# A nanobody against a PRD domain-containing protein

The target was a PRD domain-containing protein from Bacillota.

Target sequence: MDQNIKIIYEITQIIQEIANVVKYHYKIVFDEDSVYYHRFITHLKYFAERIVSNNLHENNEDDLLNVIKVKYKNAYKCIEKLDEFIHKKYNYDLTDEEKLYLTIHVERVVSKSIKSDINPNN

Starting nanobody, numbered sequentially along the chain: EVQLVESGGGLVQPGGSLRLSCVGSGRIEDYDFMGWYRQAPGQEPEFLARIGYFDRTKYADSVKGRFTISRDLAKSTVYLQMDYLKPEDTAVYYCNARDYFPIDEAWGQGTQVTVSS

This is the structural model for those sequences.
Amino acid sequence: MDQNIKIIYEITQIIQEIANVVKYHYKIVFDEDSVYYHRFITHLKYFAERIVSNNLHENNEDDLLNVIKVKYKNAYKCIEKLDEFIHKKYNYDLTDEEKLYLTIHVERVVSKSIKSDINPNN
Amino acid sequence: EVQLVESGGGLVQPGGSLRLSCVGSGRIEDYDFMGWYRQAPGQEPEFLARIGYFDRTKYADSVKGRFTISRDLAKSTVYLQMDYLKPEDTAVYYCNARDYFPIDEAWGQGTQVTVSS
């Protein structure tokens, strides 16, 4: 099997698994036509590449994460679940910077890219 | 993709001040960072300053205490206040927008700053 194809498959699988963690945490359906959804998926691609390559990154945003934990508490809870899942399956621990920016990006996509389940004739 | 347009460059005497502006075509708060870089002829680009969530800032050591980054989200504008300018600050100054997980960055076309020697 071509090594590049195997890596692409694994990255795609990780992206789907992360999106599912978010989807099930919030009990939502994403608006896949939204620019915010596409940006979210692109962010997940770069994060998944870190998991596959096992590249460690410098952690420089420790005090900002404490602010984000309070401001975006539900998104942070989602990221804690993601951290546990990724640790268990991929033996990878999220850095504080990864938690910080994933929390922000989850909050953005959830707030801006959820399809309405109710008639929008409002 | 946001489009960025810098302005406010020009000729200034040593010790003088300039304020650069960078106007974005859309919501600049949708990016993790807005920042300023500069490049002098024959040199590598140099990071100067960035501003992120809650207006948290970071500065290069070479400009700390002299340069101040700020933004006005209602105007989709980022500013660089440059004080105590030196001939070494002569360069083309670029605004950019980017995220922590690298995706397509947006860059302006640059504005020339010349500090007379």

All structures and binding changes described here were computed by a prediction model, not measured.

## CDR3 and its neighbors in CDR1

The first candidate combined D32W, P102I and I103M. The nanobody's Asp32 had rested on target Tyr101 and hydrogen-bonded to His105. Its Pro102 had met target Tyr46 through both packing and a backbone hydrogen bond, and its Ile103 had lain against target Thr42, His43 and Tyr46. Predicted affinity fell sharply, and the starting design remained the parent. The model could not place the candidate reliably, and no single mutation could be blamed.

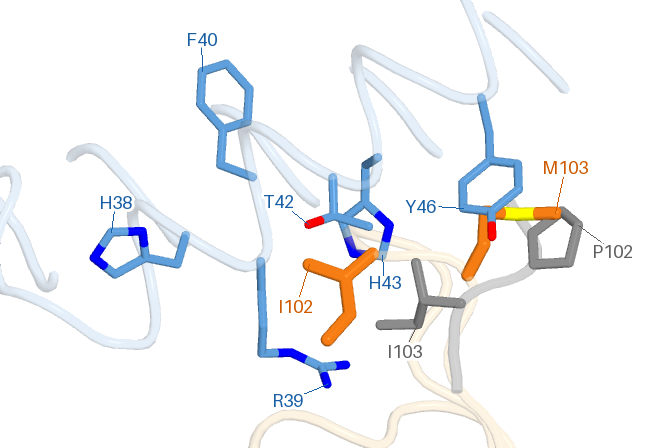
I103M and P102I, laid onto the parent's pose near target Thr42, His43 and Tyr46, with old side chains gray, new ones orange and target residues blue. In every panel, a dashed line is a polar contact in that particular model; only those that persist from model to model count as bonds in the text.

Next came Y31F with Y100R. The binder's Tyr31 had only grazed target Arg39, whereas its Tyr100 had hydrogen-bonded to target Arg50 and Glu97 and nestled against those two, Glu98 and Tyr101. The pair was expected to hurt badly, and gave no dependable binding geometry. Losing the well-connected Tyr100 seemed the likelier cause.

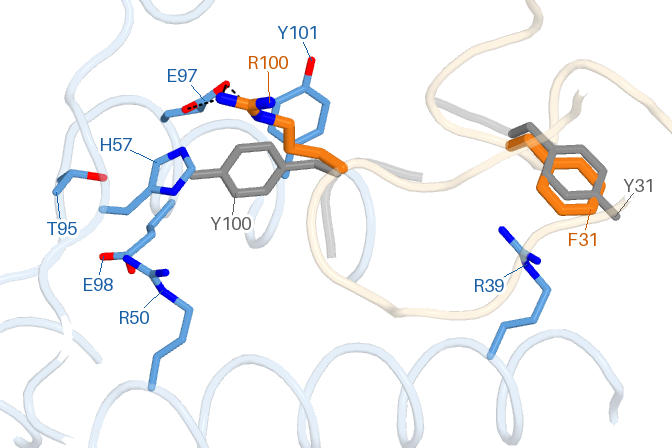
Y100R and Y31F with target Arg39, Arg50, Glu97 and Tyr101.

Y100A, made alone, cut that same tyrosine back to a methyl group. It was predicted to be harmful, and the pose became uncertain. Alanine offered neither a broad ring nor a hydroxyl, which suggested that the site depended on one or both.

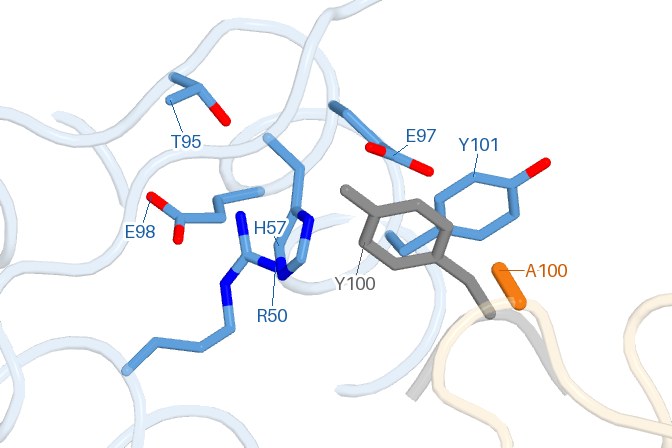
Y100A among target Arg50, Glu97, Glu98 and Tyr101.

Y100K put a flexible, positive side chain where the ring had met target Arg50, Glu97 and Glu98. Predicted affinity dropped, again without a clear pose. Lysine might have paired with the glutamates, but charge apparently could not replace the tyrosine's shape and hydrogen bonding.

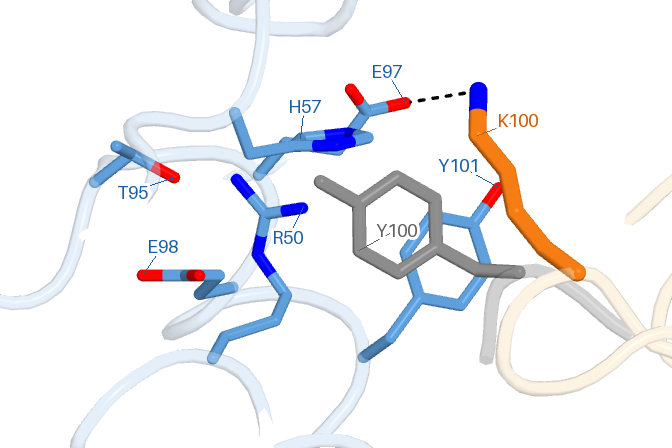
Y100K beside target Arg50, Glu97 and Glu98.

## CDR1 and CDR2 near the target's Arg39 and Arg108

E29Q, Y31H and D32Y altered CDR1 together. The binder's Glu29 and Tyr31 had merely brushed target Arg108 and Arg39, respectively, while its Asp32 had engaged target Tyr101 and His105. The combination was predicted to be very harmful and left the placement unresolved. Removing two negative charges beside a basic part of the target was a plausible reason.

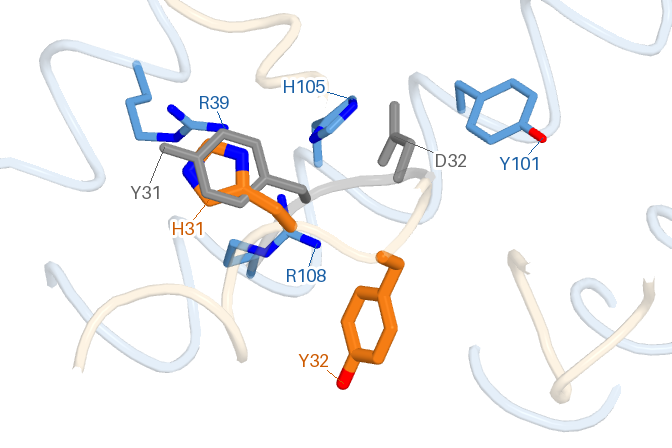
D32Y and Y31H, laid onto the parent's pose by target Arg39, Tyr101, His105 and Arg108.

Another candidate paired Y53I with Y100S. In CDR2, Tyr53 had leaned on target Tyr101 and Ile104 and hydrogen-bonded to Arg108; in CDR3, Tyr100 had bridged target Arg50 and Glu97. Predicted affinity fell steeply, with no trustworthy complex to inspect. Serine kept a hydroxyl but probably lacked the tyrosine's reach, although the two mutations could not be separated.

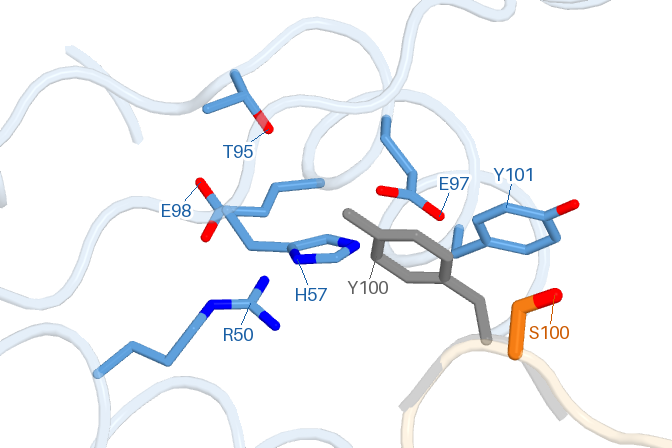
Y100S with target Arg50, Glu97, Glu98 and Tyr101.

Y31H was then tried by itself, replacing the binder tyrosine that skimmed target Arg39. It was expected to help, and this candidate became the parent. Histidine made equally slight contact with Arg39, so the contacts did not explain the gain. The result did point to E29Q or D32Y as the trouble in the earlier CDR1 combination.

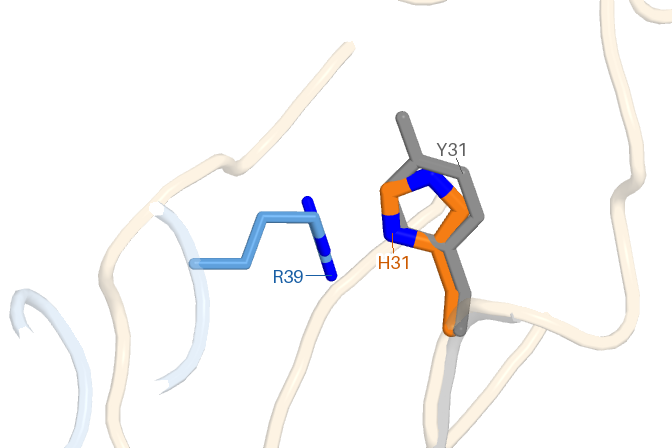
Y31H next to target Arg39.

## CDR3 and CDR2 across the target's helices

On this parent, Y100M was joined by I103W. The binder's Tyr100 still hydrogen-bonded to target Arg50 and contacted Glu97, Glu98 and Tyr101, while its Ile103 lay against target Thr42, His43 and Tyr46. The pair was expected to hurt severely, and the model settled on no convincing arrangement. Lost polar contact at one position and added bulk at the other could both have contributed.

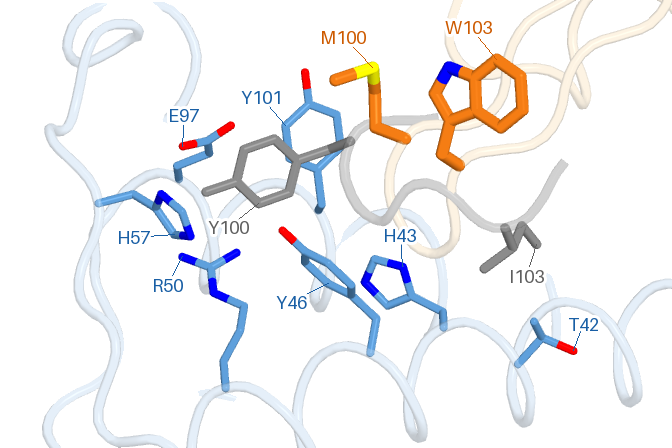
Y100M and I103W with target Thr42, His43, Tyr46, Arg50 and Glu97.

Y100L alone exchanged the ring beside target Arg50 and Tyr101 for a branched hydrocarbon. A large fall in predicted affinity followed, and the pose was unreliable. Hydrophobicity was apparently not enough at this partly charged site, where tyrosine could supply a flat face and a polar tip at once.

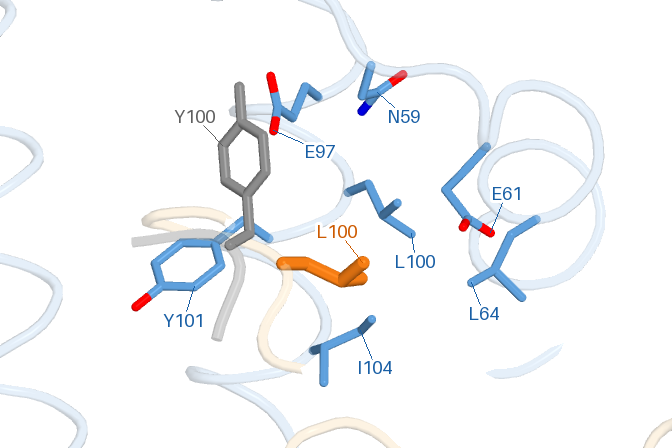
Y100L with target Leu64, Glu97, Tyr101 and Ile104.

I103W alone introduced the largest side chain where isoleucine had touched target Thr42, His43 and Tyr46. It was predicted to be strongly harmful, with no well-defined complex. The indole ring may have been too large to fit against that helix while the rest of CDR3 stayed seated.

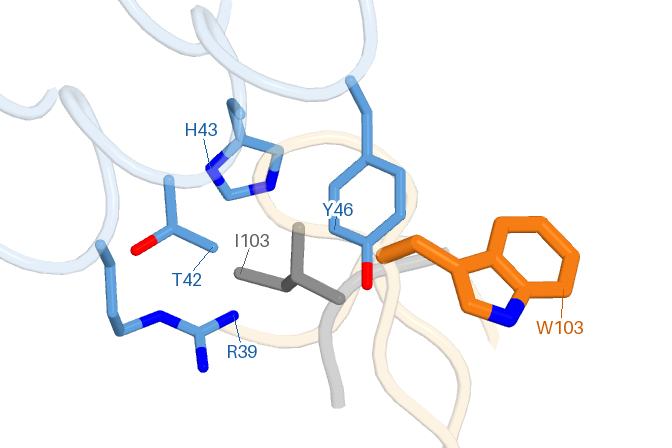
I103W, laid onto the parent's pose beside target Thr42, His43 and Tyr46.

The following candidate carried Y53V and I103T. The binder's Tyr53 had contacted target Tyr101, Ile104 and Arg108, and its Ile103 had covered target Thr42, His43 and Tyr46. Predicted affinity rose, and both mutations passed into the parent. Val53 touched only target Ile104, and Thr103 only target Thr42. Elsewhere, binder Phe101 lost contact with target Glu98, but binder Asp32 gained a salt bridge to target Arg108. Removing Tyr53 may have freed that arginine to pair with the aspartate, though neither mutation could be credited alone.

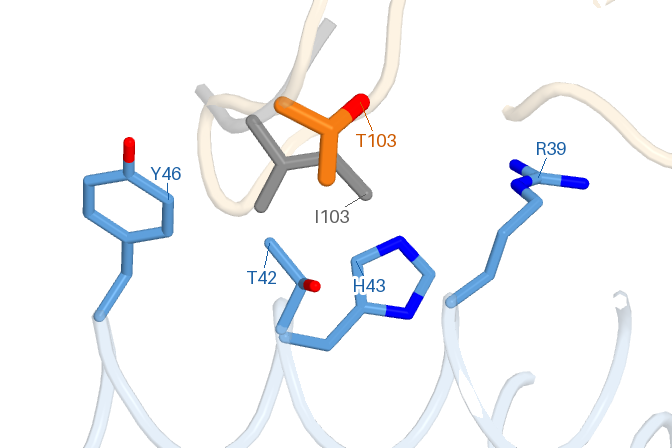
I103T with target Arg39, Thr42, His43 and Tyr46.

## Around the target's His105 and Leu64

D32Y replaced the binder aspartate that now paired with target Arg108, hydrogen-bonded to His105 and rested on Tyr101. The mutation was expected to hurt greatly, and the candidate could not be positioned with confidence. A bulky, neutral ring could not form the salt bridge and may have crowded the site. That reading also fitted the earlier combinations with tryptophan or tyrosine here.

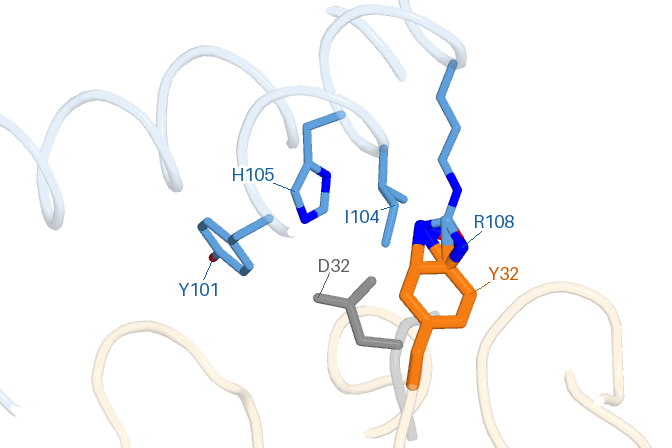
D32Y among target Tyr101, Ile104, His105 and Arg108.

F54L, R56S and E105Q came next. The binder's Phe54 had lain across target Leu64, Val67, Ile68 and Lys71. Its Arg56 had touched target Leu64 and formed a salt bridge with Asp63, while its Glu105 had no lasting target contact. The set was predicted to be helpful and became the parent. Leu54 kept the three hydrophobic partners but not Lys71, Ser56 kept only Leu64, and Gln105 still made no steady contact. Leucine plausibly suited this aliphatic patch, but the contacts did not reveal the source of the gain.

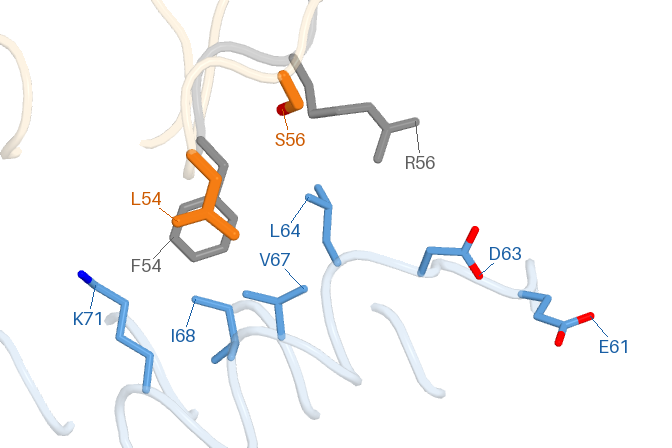
F54L and R56S with target Asp63, Leu64, Val67, Ile68 and Lys71.

## Contacts across the three loops

E29Q, D99S and F101I were tested together. The binder's Glu29 had only skirted target Arg108, but its Asp99 had formed a salt bridge with target Arg39 and a hydrogen bond with His43. Its Phe101 had sat among target His43, Tyr46, Phe47, Arg50, Leu102 and His105. Predicted affinity plunged, and no credible pose emerged. Losing the charge pair, the well-surrounded ring or both probably mattered, but their shares were unknown.

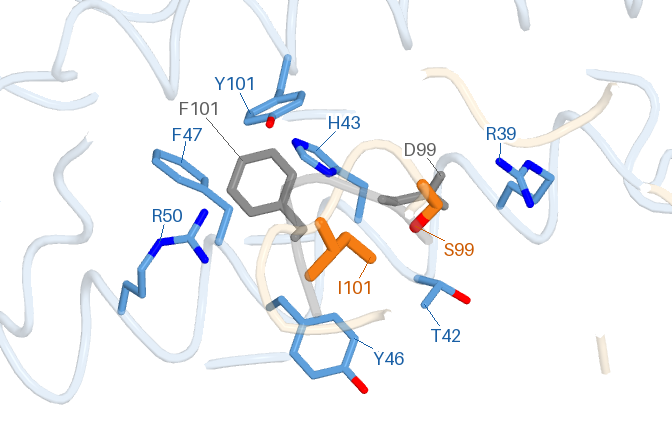
F101I and D99S with target Arg39, His43, Tyr46, Phe47 and Arg50.

S56G removed the small binder side chain that touched target Leu64. It was expected to hurt, so serine stayed. Glycine made no steady contact, and binder Asp32 also lost its packing against target His105. The missing side chain, or the greater backbone freedom of glycine, may have loosened the fit.

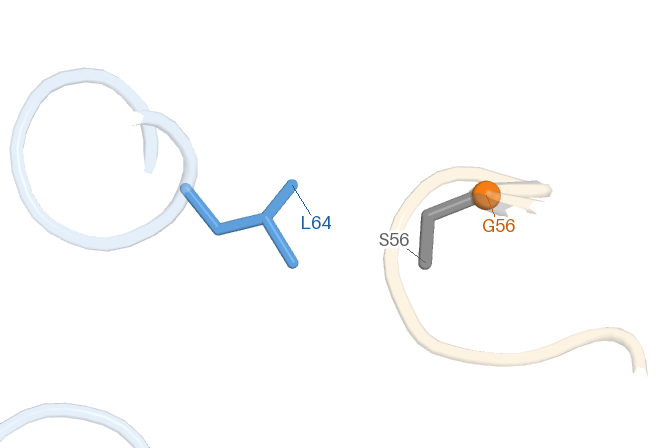
S56G beside target Leu64.

H31Y and V53Y restored two starting residues, alongside Y100I. In the parent, His31 had come to hydrogen-bond with target Arg39, Val53 touched target Ile104, and Tyr100 held its place by target Arg50. The candidate was predicted to be highly harmful, and its placement was doubtful. Both restored tyrosines had been compatible with a modelled complex at the start, which made Y100I the main suspect, though it was not isolated.

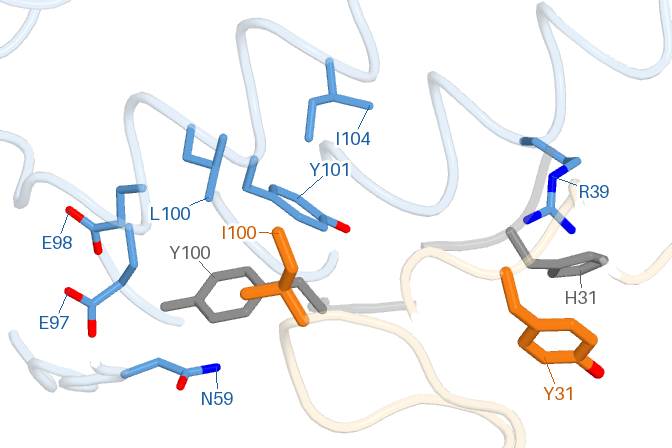
Y100I and H31Y with target Arg39, Glu97, Glu98 and Tyr101.

## What the target asked of a binder

The best design carried Y31H, Y53V, F54L, R56S, I103T and E105Q. Its predicted binding was far better than that of the starting nanobody, although the modelled interface was only moderately certain.

Final sequence: EVQLVESGGGLVQPGGSLRLSCVGSGRIEDHDFMGWYRQAPGQEPEFLARIGVLDSTKYADSVKGRFTISRDLAKSTVYLQMDYLKPEDTAVYYCNARDYFPTDQAWGQGTQVTVSS

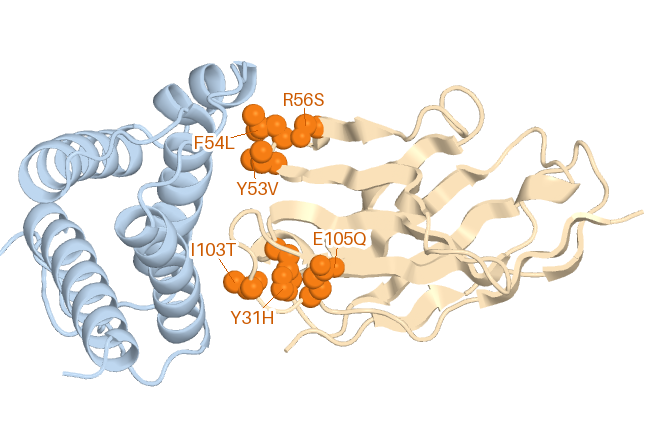
The final complex, with the target pale blue, the binder pale orange and side chains that differ from the start as orange spheres.

The predictions favored a CDR3 with tyrosine at position 100, its ring against target Glu97, Glu98 and Tyr101 and a hydrogen bond reaching Arg50. Every candidate that replaced it fared worse. Beside it, binder Phe101 lay among target His43, Tyr46, Phe47 and Leu102, Pro102 met target Tyr46, and Asp99 paired with target Arg39. These three looked worth keeping, though they were changed only in combinations.

In CDR1, the predictions favored a small acidic residue at position 32, facing target His105 and Arg108, and histidine over tyrosine at 31. Binder Asp30, never varied, added hydrogen bonds to target Tyr36, Arg39 and Arg108.

Modest side chains suited the remaining sites in the models: Val53 against target Ile104, Leu54 on target Leu64, Val67 and Ile68, Ser56 by target Leu64, and Thr103 against target Thr42 and Tyr46. The changes to avoid, by these predictions, were any loss of Tyr100, large aromatic rings at binder positions 32 or 103, and glycine at 56.